Notebook: swaps in a minibinder against the 10 kDa chaperonin

The target was the 10 kDa chaperonin, possibly one domain of it: MKLRPLHDWVVIQRDERPRSLLWTPDKPANTGEVVAVGHQVKEVAVGARIQFNPYAGLDVTANGHTWLFINEAEISVIFD
The starting design was a 66-residue minibinder: SDSGEFSDEDEADARRVLKQMDENFRSGKYSPDDLIDLVASIRSSFDNPRVDELFDEFEAKLLAAQ

Computed backbone of the complex, before any changes:
């Protein structure tokens, strides 16, 4: 799988779970790193650290890796 | 079980993703237009003709729902 988001889609790697497998959070991580951007994306670049709506978009698992596809509009904070 | 350069694992991953997208479609969480655009983005990332057939079927379902 090659990350090729179209239009204004952003591909994100969510941060690791902070807890052991004995305690599972009800909520996915809301921070992560941008790993790919569509050509219409204007606000973020590959390598940016961001906060986003954790329930937005779709997690895609392929080749043992999980990536989140969200629209740029779902990004709320860019960490400098 | 492998049939050349495209793995059955890609097909299984695509079917899992399409099930999630169908749930989002049924619930009304995303409009058909948003889902069509997301389908295009995800299928471009697979770059796999067997997977493209599965995405074609789902996309046709979205178009018919207009």
């Amino acid at each position: 799988m090659k990350l090729r988001p179209l239009h204004d889609w952003v591909v994100i790697q969510r941060d690791e779970r902070p807890r052991s497998l004995l305690w599972t959070p009800d909520k996915p991580a809301n921070t992560g790193e941008v790993v790919a951007v569509g050509h219409q994306v204007k606000e973020v670049a590959v390598g940016a650290r961001i906060q986003f709506n954790p329930y937005a978009g779709l997690d895609v698992t392929a080749n043992g890796h999980t990536w989140l596809f969200i629209n740029e509009a779902e990004i709320s904070v860019i960490f400098d | 079980s492998d049939s050349g350069e495209f793995s059955d694992e890609d097909e299984a991953d695509a079917r899992r993703v399409l099930k999630q997208m169908d749930e989002n479609f049924r619930s009304g969480k995303y409009s058909p237009d948003d889902l069509i655009d997301l389908v295009a983005s995800i299928r471009s990332s697979f770059d796999n003709p067997r997977v493209d057939e599965l995405f074609d079927e789902f996309e046709a379902k979205l178009l018919a729902a207009q």
Every structure and every outcome below was computed by a prediction model, and none has been tested at the bench.

1. The starting design was the first current lead. Round one made three swaps together: Ala40Glu and Ser45Gln in helix 2, and Asp47Met in the loop after it. Ala40 had only a slight contact with the target's Leu6, and Asp47 a slight one with the target's Arg4. Ser45 did more: it lay against Met1, its side chain hydrogen-bonded to the backbone of Lys2 and Arg4, and its own backbone bonded to that of Lys2. The trio was predicted to diminish binding, so the lead stayed. The model gave no trustworthy placement for the variant, so no new contacts can be read. One possible factor is the loss of Asp47's negative charge near the positive Arg4, but the three swaps cannot be separated.

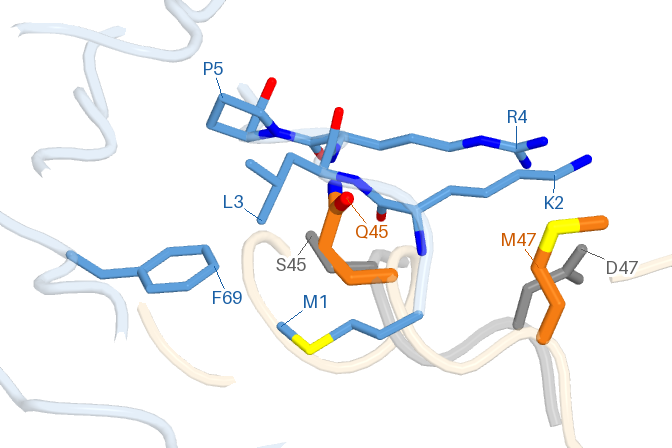
Close-up of Ser45Gln and Asp47Met, laid onto the earlier design's pose, with the old side chains gray, the new ones orange and the target's Met1, Lys2, Leu3, Arg4, Pro5 and Phe69 blue. Dashes in these pictures mark polar contacts in a single prediction; the description keeps to bonds found in a majority of the models.

2. Round two made a single swap, Phe46Met, near the end of helix 2. Phe46 had rested against the target's Val60. The variant ranked lower than the current lead and was dropped. Its position on the target could not be predicted with confidence. Methionine is also greasy, so the likelier loss is the flat aromatic ring, though that is an inference.

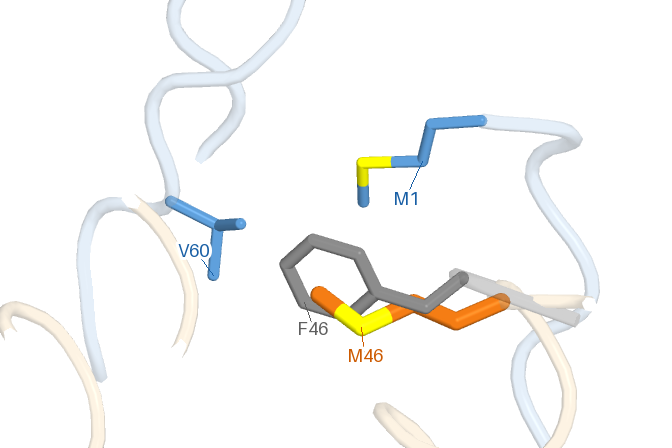
Close-up of Phe46Met, laid onto the earlier design's pose, with the target's Met1 and Val60.

3. Round three combined Asp13Glu and Arg16Ala in helix 1 with Ile42Leu in helix 2. Asp13 had sat against the target's Thr61 and Ala62, Arg16 had only grazed Thr61, and Ile42 had nestled against Val60 and Phe69. Together the swaps were predicted to impair binding, and the lead was unchanged. No dependable pose came out. Two of the swaps were conservative, one keeping its charge and the other its greasy character, while Arg16Ala removed a positive charge. The round does not show which swap mattered.

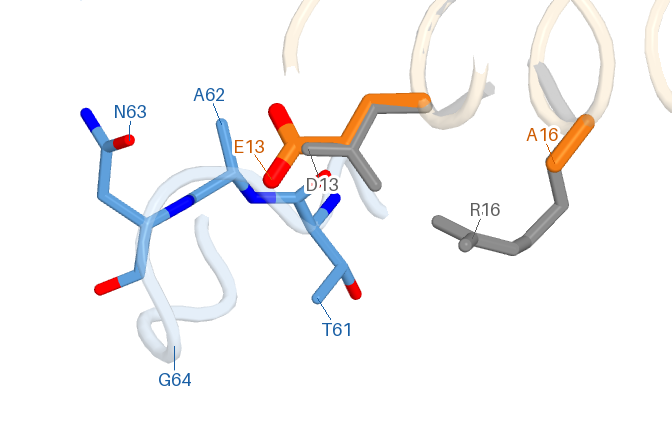
Close-up of Asp13Glu and Arg16Ala, laid onto the earlier design's pose, with the target's Thr61, Ala62, Asn63 and Gly64.

4. Round four paired Tyr30Leu, in the loop between the helices, with Asp37Glu in helix 2. The side chain of Tyr30 had hydrogen-bonded to the backbone of the target's Gly57. Asp37 had bonded to the target's His7 and Trp9 and lain against both, with the like-charged Asp8 close by. The pair ranked lower than the current lead and was set aside. The model could not settle how this variant docks. Leucine cannot make tyrosine's side-chain hydrogen bond, which may have contributed, while Asp37Glu kept the negative charge.

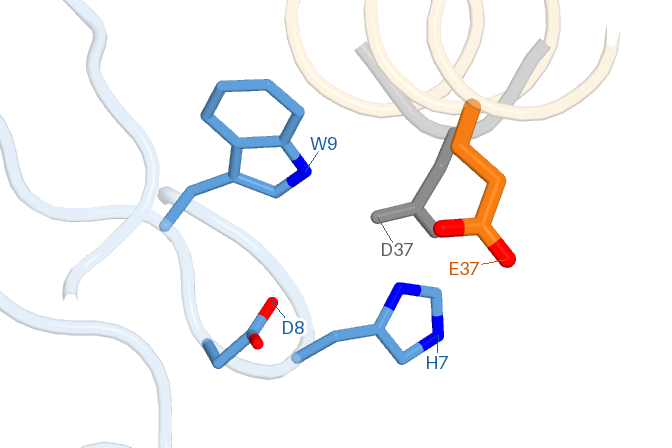
Close-up of Asp37Glu, laid onto the earlier design's pose, with the target's His7, Asp8 and Trp9.

5. Round five tested Ser44Thr in helix 2. Ser44 had touched the target's Leu6, and its side chain had hydrogen-bonded to the backbone of Arg4. This small change was predicted to be harmful, so Ser44 stayed. Again the predicted pose was too uncertain to yield contacts. Threonine keeps the hydroxyl group, so the extra bulk is the more likely problem.

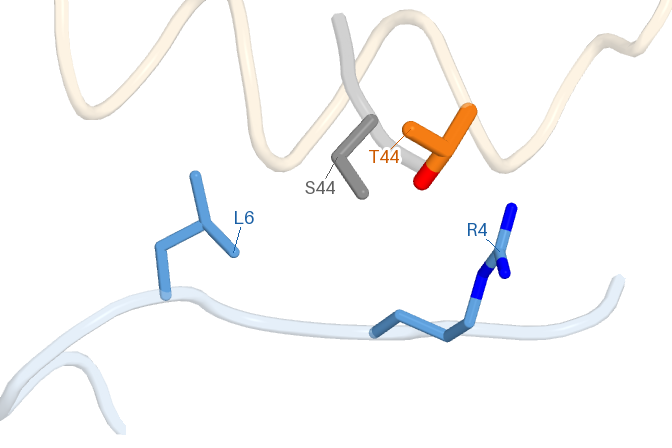
Close-up of Ser44Thr, with the target's Arg4 and Leu6.

6. Round six returned to the same position with Ser44Ile, again starting from a serine that touched Leu6 and bonded to the backbone of the target's Arg4. This swap also ranked lower, and the lead did not change. No clear docked arrangement was found. Isoleucine is bulkier than serine and has no hydroxyl. Since threonine had fared badly with its hydroxyl intact, added size is the explanation that fits both rounds.

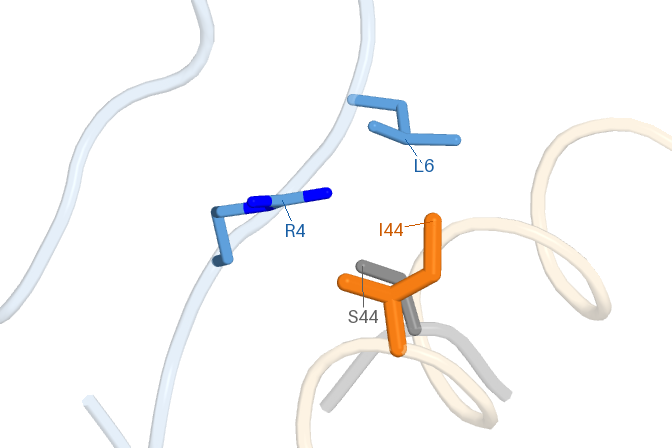
Close-up of Ser44Ile, with the target's Arg4 and Leu6.

7. Round seven joined Tyr30Arg in the loop to Leu38Lys in helix 2. Tyr30 had bonded to the backbone of the target's Gly57, and Leu38 had lain against the target's Trp9 and Leu58. The pair was predicted to diminish binding by a large margin and was not carried forward. The model offered no reliable pose. Leu38Lys put a charge where a greasy side chain had met two greasy target residues, a plausible source of trouble, although Tyr30Arg may have shared in it.

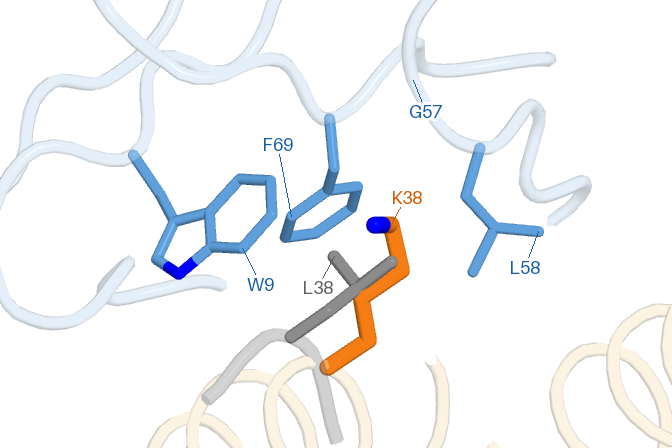
Close-up of Leu38Lys, with the target's Trp9, Gly57, Leu58 and Phe69.

8. Round eight combined Gln20Met in helix 1 with Asp37Ser in helix 2. Gln20 had rested on the target's Leu58. Asp37 had held hydrogen bonds to His7 and Trp9 and lain against both, near the target's Asp8. The pair was predicted to impair binding, and the lead stood. Where the variant would sit remained unclear. Serine is shorter than aspartate and uncharged, so it may have served His7 less well, but Gln20Met was not tested apart from it.

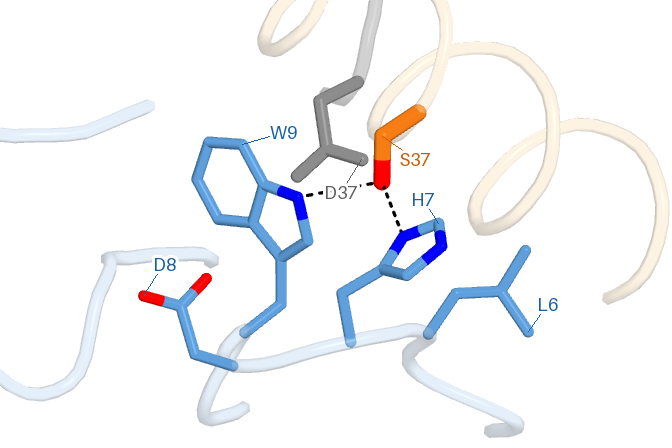
Close-up of Asp37Ser, with the target's Leu6, His7, Asp8 and Trp9.

9. Round nine made three swaps: Asn24Lys in helix 1, and Asp34Gln and Ser41Met in helix 2. Asn24 had scarcely met the target's Leu58, and Asp34 had scarcely met Trp9. Ser41 had lain against Trp9, its side chain bonding to the backbone of Leu6. The trio ranked far higher and became the current lead. Lys24 now hydrogen-bonded to the backbone of Tyr55 and sat against Gly57, Gln34 lay on Trp9, and Met41 covered Pro5, Leu6, Trp9 and Phe69. Elsewhere, Tyr30 gained contact with Trp9 and a bond to Glu74. Met41's larger greasy surface probably suited its greasy neighbors, but the gain belongs to the trio as a whole.

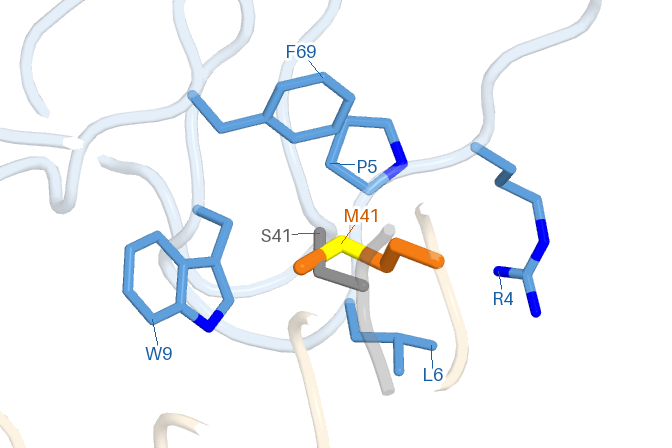
Close-up of Ser41Met, with the target's Arg4, Pro5, Leu6, Trp9 and Phe69.

10. Round ten made Tyr30Leu and Asp37Glu again, now on the new lead. There, Tyr30 touched the target's Trp9 and Glu74, bonding to Glu74 and to the backbone of Gly57, while Asp37 bonded to His7. This time the pair was predicted to improve binding, and it was carried forward. Leu30 rested on Gly57, and Glu37 bonded to both His7 and Trp9 while lying against them. Lys24 added a bond to the backbone of Gly57, and Gln34 one to Asn71. Glutamate's extra length may have helped it reach both residues. The same pair had lost in round four, so its value appears to depend on the surrounding residues.

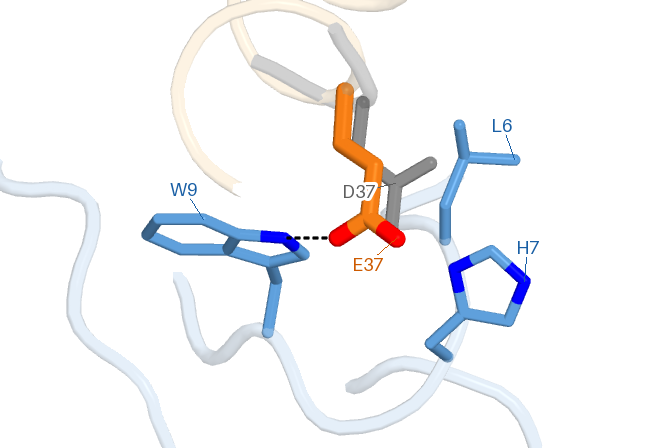
Close-up of Asp37Glu, with the target's Leu6, His7 and Trp9.

11. Round eleven paired Met21Ile in helix 1 with Gln34His in helix 2. Met21 had sat against the target's Leu58, while Gln34 had lain on Trp9 and bonded to Asn71. The pair ranked far lower, and the lead was kept. Yet Ile21 still met Leu58, and His34 still met Trp9 and bonded to Asn71. The one contact lost was Leu30's with Gly57. The contacts do not account for so large a drop, nor do they show which swap caused it.

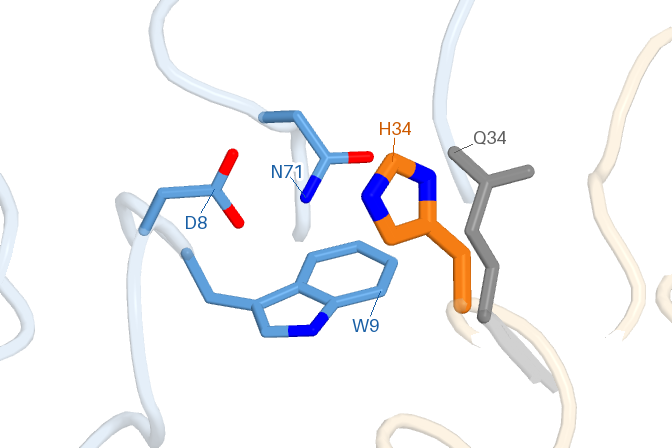
Close-up of Gln34His, with the target's Asp8, Trp9 and Asn71.

12. Round twelve tried Glu9Gln in helix 1, at a position with no steady contact with the target. The swap was predicted to be harmless, ranking about level with the current lead, which stayed in place. Gln9 made no steady contact either. Removing a charge this far from the interface would be expected to matter little.

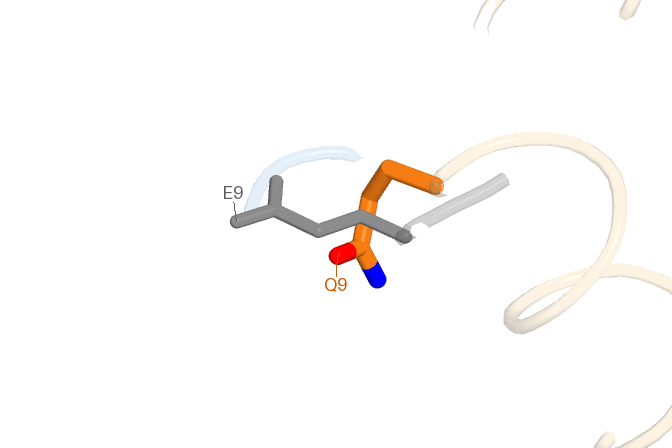
Close-up of Glu9Gln, with no target residue near enough to be drawn.

13. Round thirteen brought together Val17Trp and Lys24Ile in helix 1 and Met41Arg in helix 2. Val17 had touched the target's Val60, Lys24 had bonded to the backbone of Tyr55 and Gly57, and Met41 had covered Pro5, Leu6, Trp9 and Phe69. The trio was predicted to be strongly harmful and was dropped. The model lost any firm idea of the pose. Met41Arg set a charge among mostly greasy target residues, which probably hurt, but the other two swaps may have done damage as well.

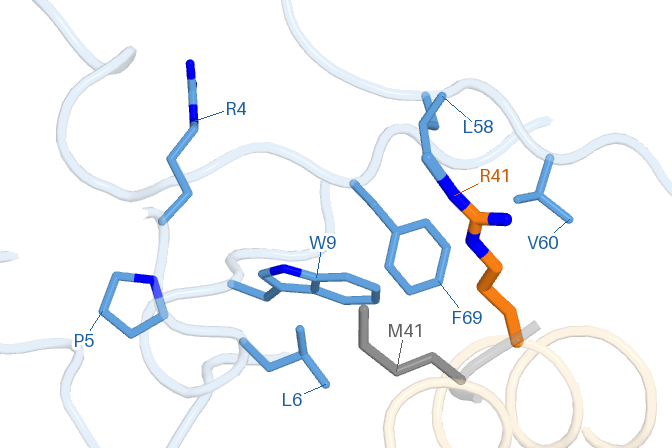
Close-up of Met41Arg, with the target's Arg4, Pro5, Leu6, Trp9, Leu58, Val60 and Phe69.

14. Round fourteen made Lys24Arg in helix 1 and Glu37Gln in helix 2. Lys24 had bonded to the backbone of the target's Tyr55 and Gly57. Glu37 had bonded to His7 and Trp9 while lying against both. The pair ranked lower, leaving the lead as it was. Arg24 kept the bond to Gly57 and touched Leu58 but lost the one to Tyr55. Gln37 still lay on His7 and Trp9 but bonded only to Trp9. Losing the negative charge may have weakened the tie to His7, though the two swaps were not separated.

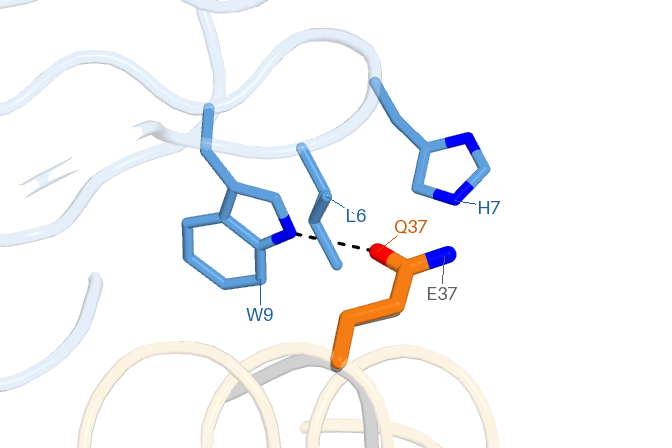
Close-up of Glu37Gln, with the target's Leu6, His7 and Trp9.

15. Round fifteen made one swap, Val17Thr in helix 1, where Val17 had rested against the target's Val60. It was predicted to boost binding, and Thr17 entered the current lead. Thr17 kept the contact with Val60, while Asp13 regained Thr61 and Phe46 now met Ala62. The swap itself earned the gain, but its own contact did not change. The shifts at neighboring residues may be part of the answer, and the contacts do not settle it.

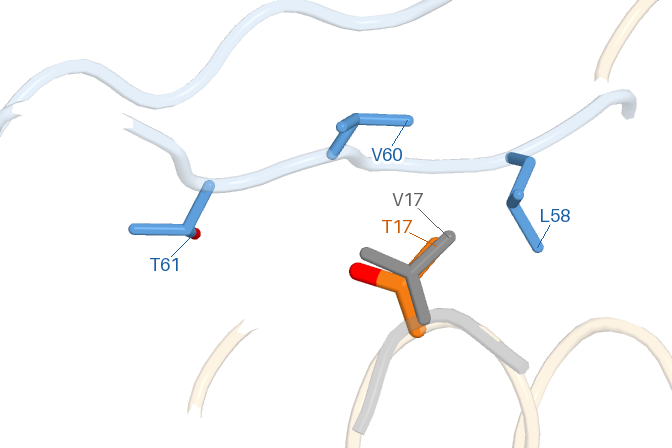
Close-up of Val17Thr, with the target's Leu58, Val60 and Thr61.

16. Round sixteen swapped Phe46Leu in helix 2, where Phe46 lay on the target's Ala62. The variant was predicted to diminish binding, so Phe46 was retained. Leu46 kept only a faint contact with Ala62, and two others disappeared: Thr17 with Val60, and Ile42 with Phe69. Leucine is smaller than phenylalanine and lacks its ring, which probably left this end of the interface less well filled. Methionine, also without a ring, had lost here earlier.

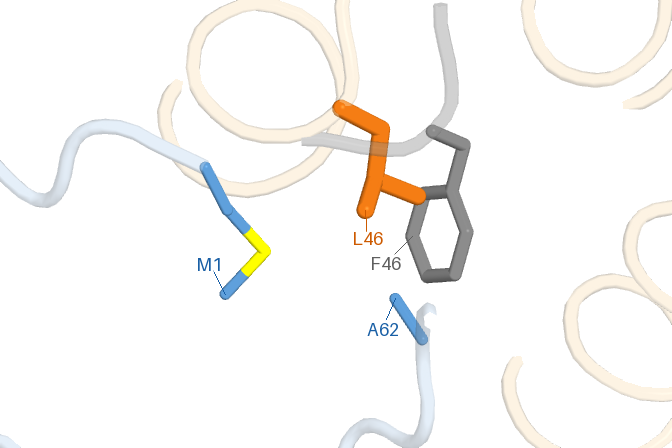
Close-up of Phe46Leu, with the old binder laid onto the new pose and the target's Met1 and Ala62.

17. Round seventeen tested Lys24Leu alone in helix 1. Lys24 had bonded to the backbone of the target's Tyr55 and Gly57. The swap ranked far lower, and the lead kept its lysine. Leu24 lay against Leu58 instead, and Gln20 also gained Leu58, but both backbone bonds were gone and Gln34 no longer touched Trp9. A greasy side chain cannot replace lysine's hydrogen bonds, which is the likeliest reason for the drop.

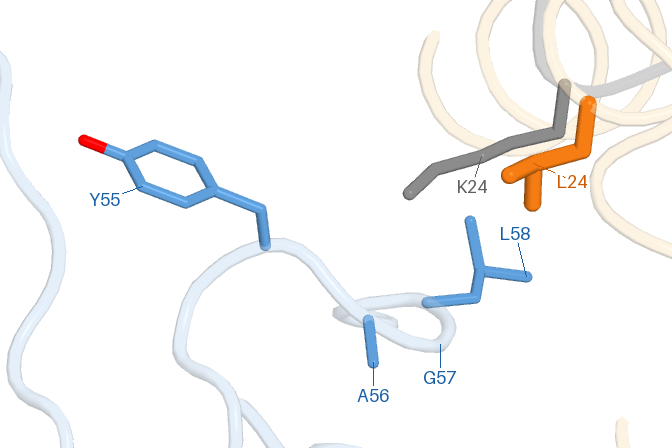
Close-up of Lys24Leu, with the target's Tyr55, Ala56, Gly57 and Leu58.

The overall best was therefore the lead from round fifteen. It carries Val17Thr, Asn24Lys, Tyr30Leu, Asp34Gln, Asp37Glu and Ser41Met, and it ranked far higher than the starting design, with a confidently predicted interface.

The final design: SDSGEFSDEDEADARRTLKQMDEKFRSGKLSPDQLIELVAMIRSSFDNPRVDELFDEFEAKLLAAQ

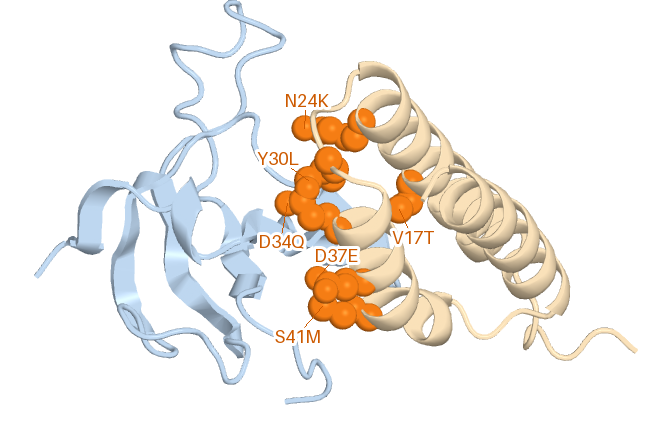
The whole final complex, with the target pale blue, the binder pale orange and the side chains that differ from the start shown as orange spheres.

What the predictions favor is a greasy core with polar contacts around it. In helix 2, position 41 suits a long, greasy side chain: methionine covers the target's Pro5, Leu6, Trp9 and Phe69, and arginine appeared there only in a trio that failed badly. Leu38 and Ile42 extend this core across Trp9, Leu58, Val60 and Phe69. Charge at position 38 looks risky, though it was tested only alongside another swap. Position 46 favors phenylalanine, since methionine and leucine each lost there alone. Position 44 favors small serine, since threonine and isoleucine both lost.

Among the polar positions, lysine at 24 has the clearest support: it bonds to the backbone of Tyr55 and Gly57, and leucine alone was far worse. Position 37 seems to want a negative charge facing His7 and Trp9. Glutamate was in a winning pair once the surrounding residues had changed, while serine and glutamine were in losing pairs. Gln34 can meet both Trp9 and Asn71, but its separate value is unproven. At position 17, threonine beat valine for reasons the contacts leave open.

The predictions advise against trading lysine's backbone bonds for grease, adding bulk at position 44, or placing charge in the greasy core. They also suggest retesting a failed swap after its neighbors change, as positions 30 and 37 showed.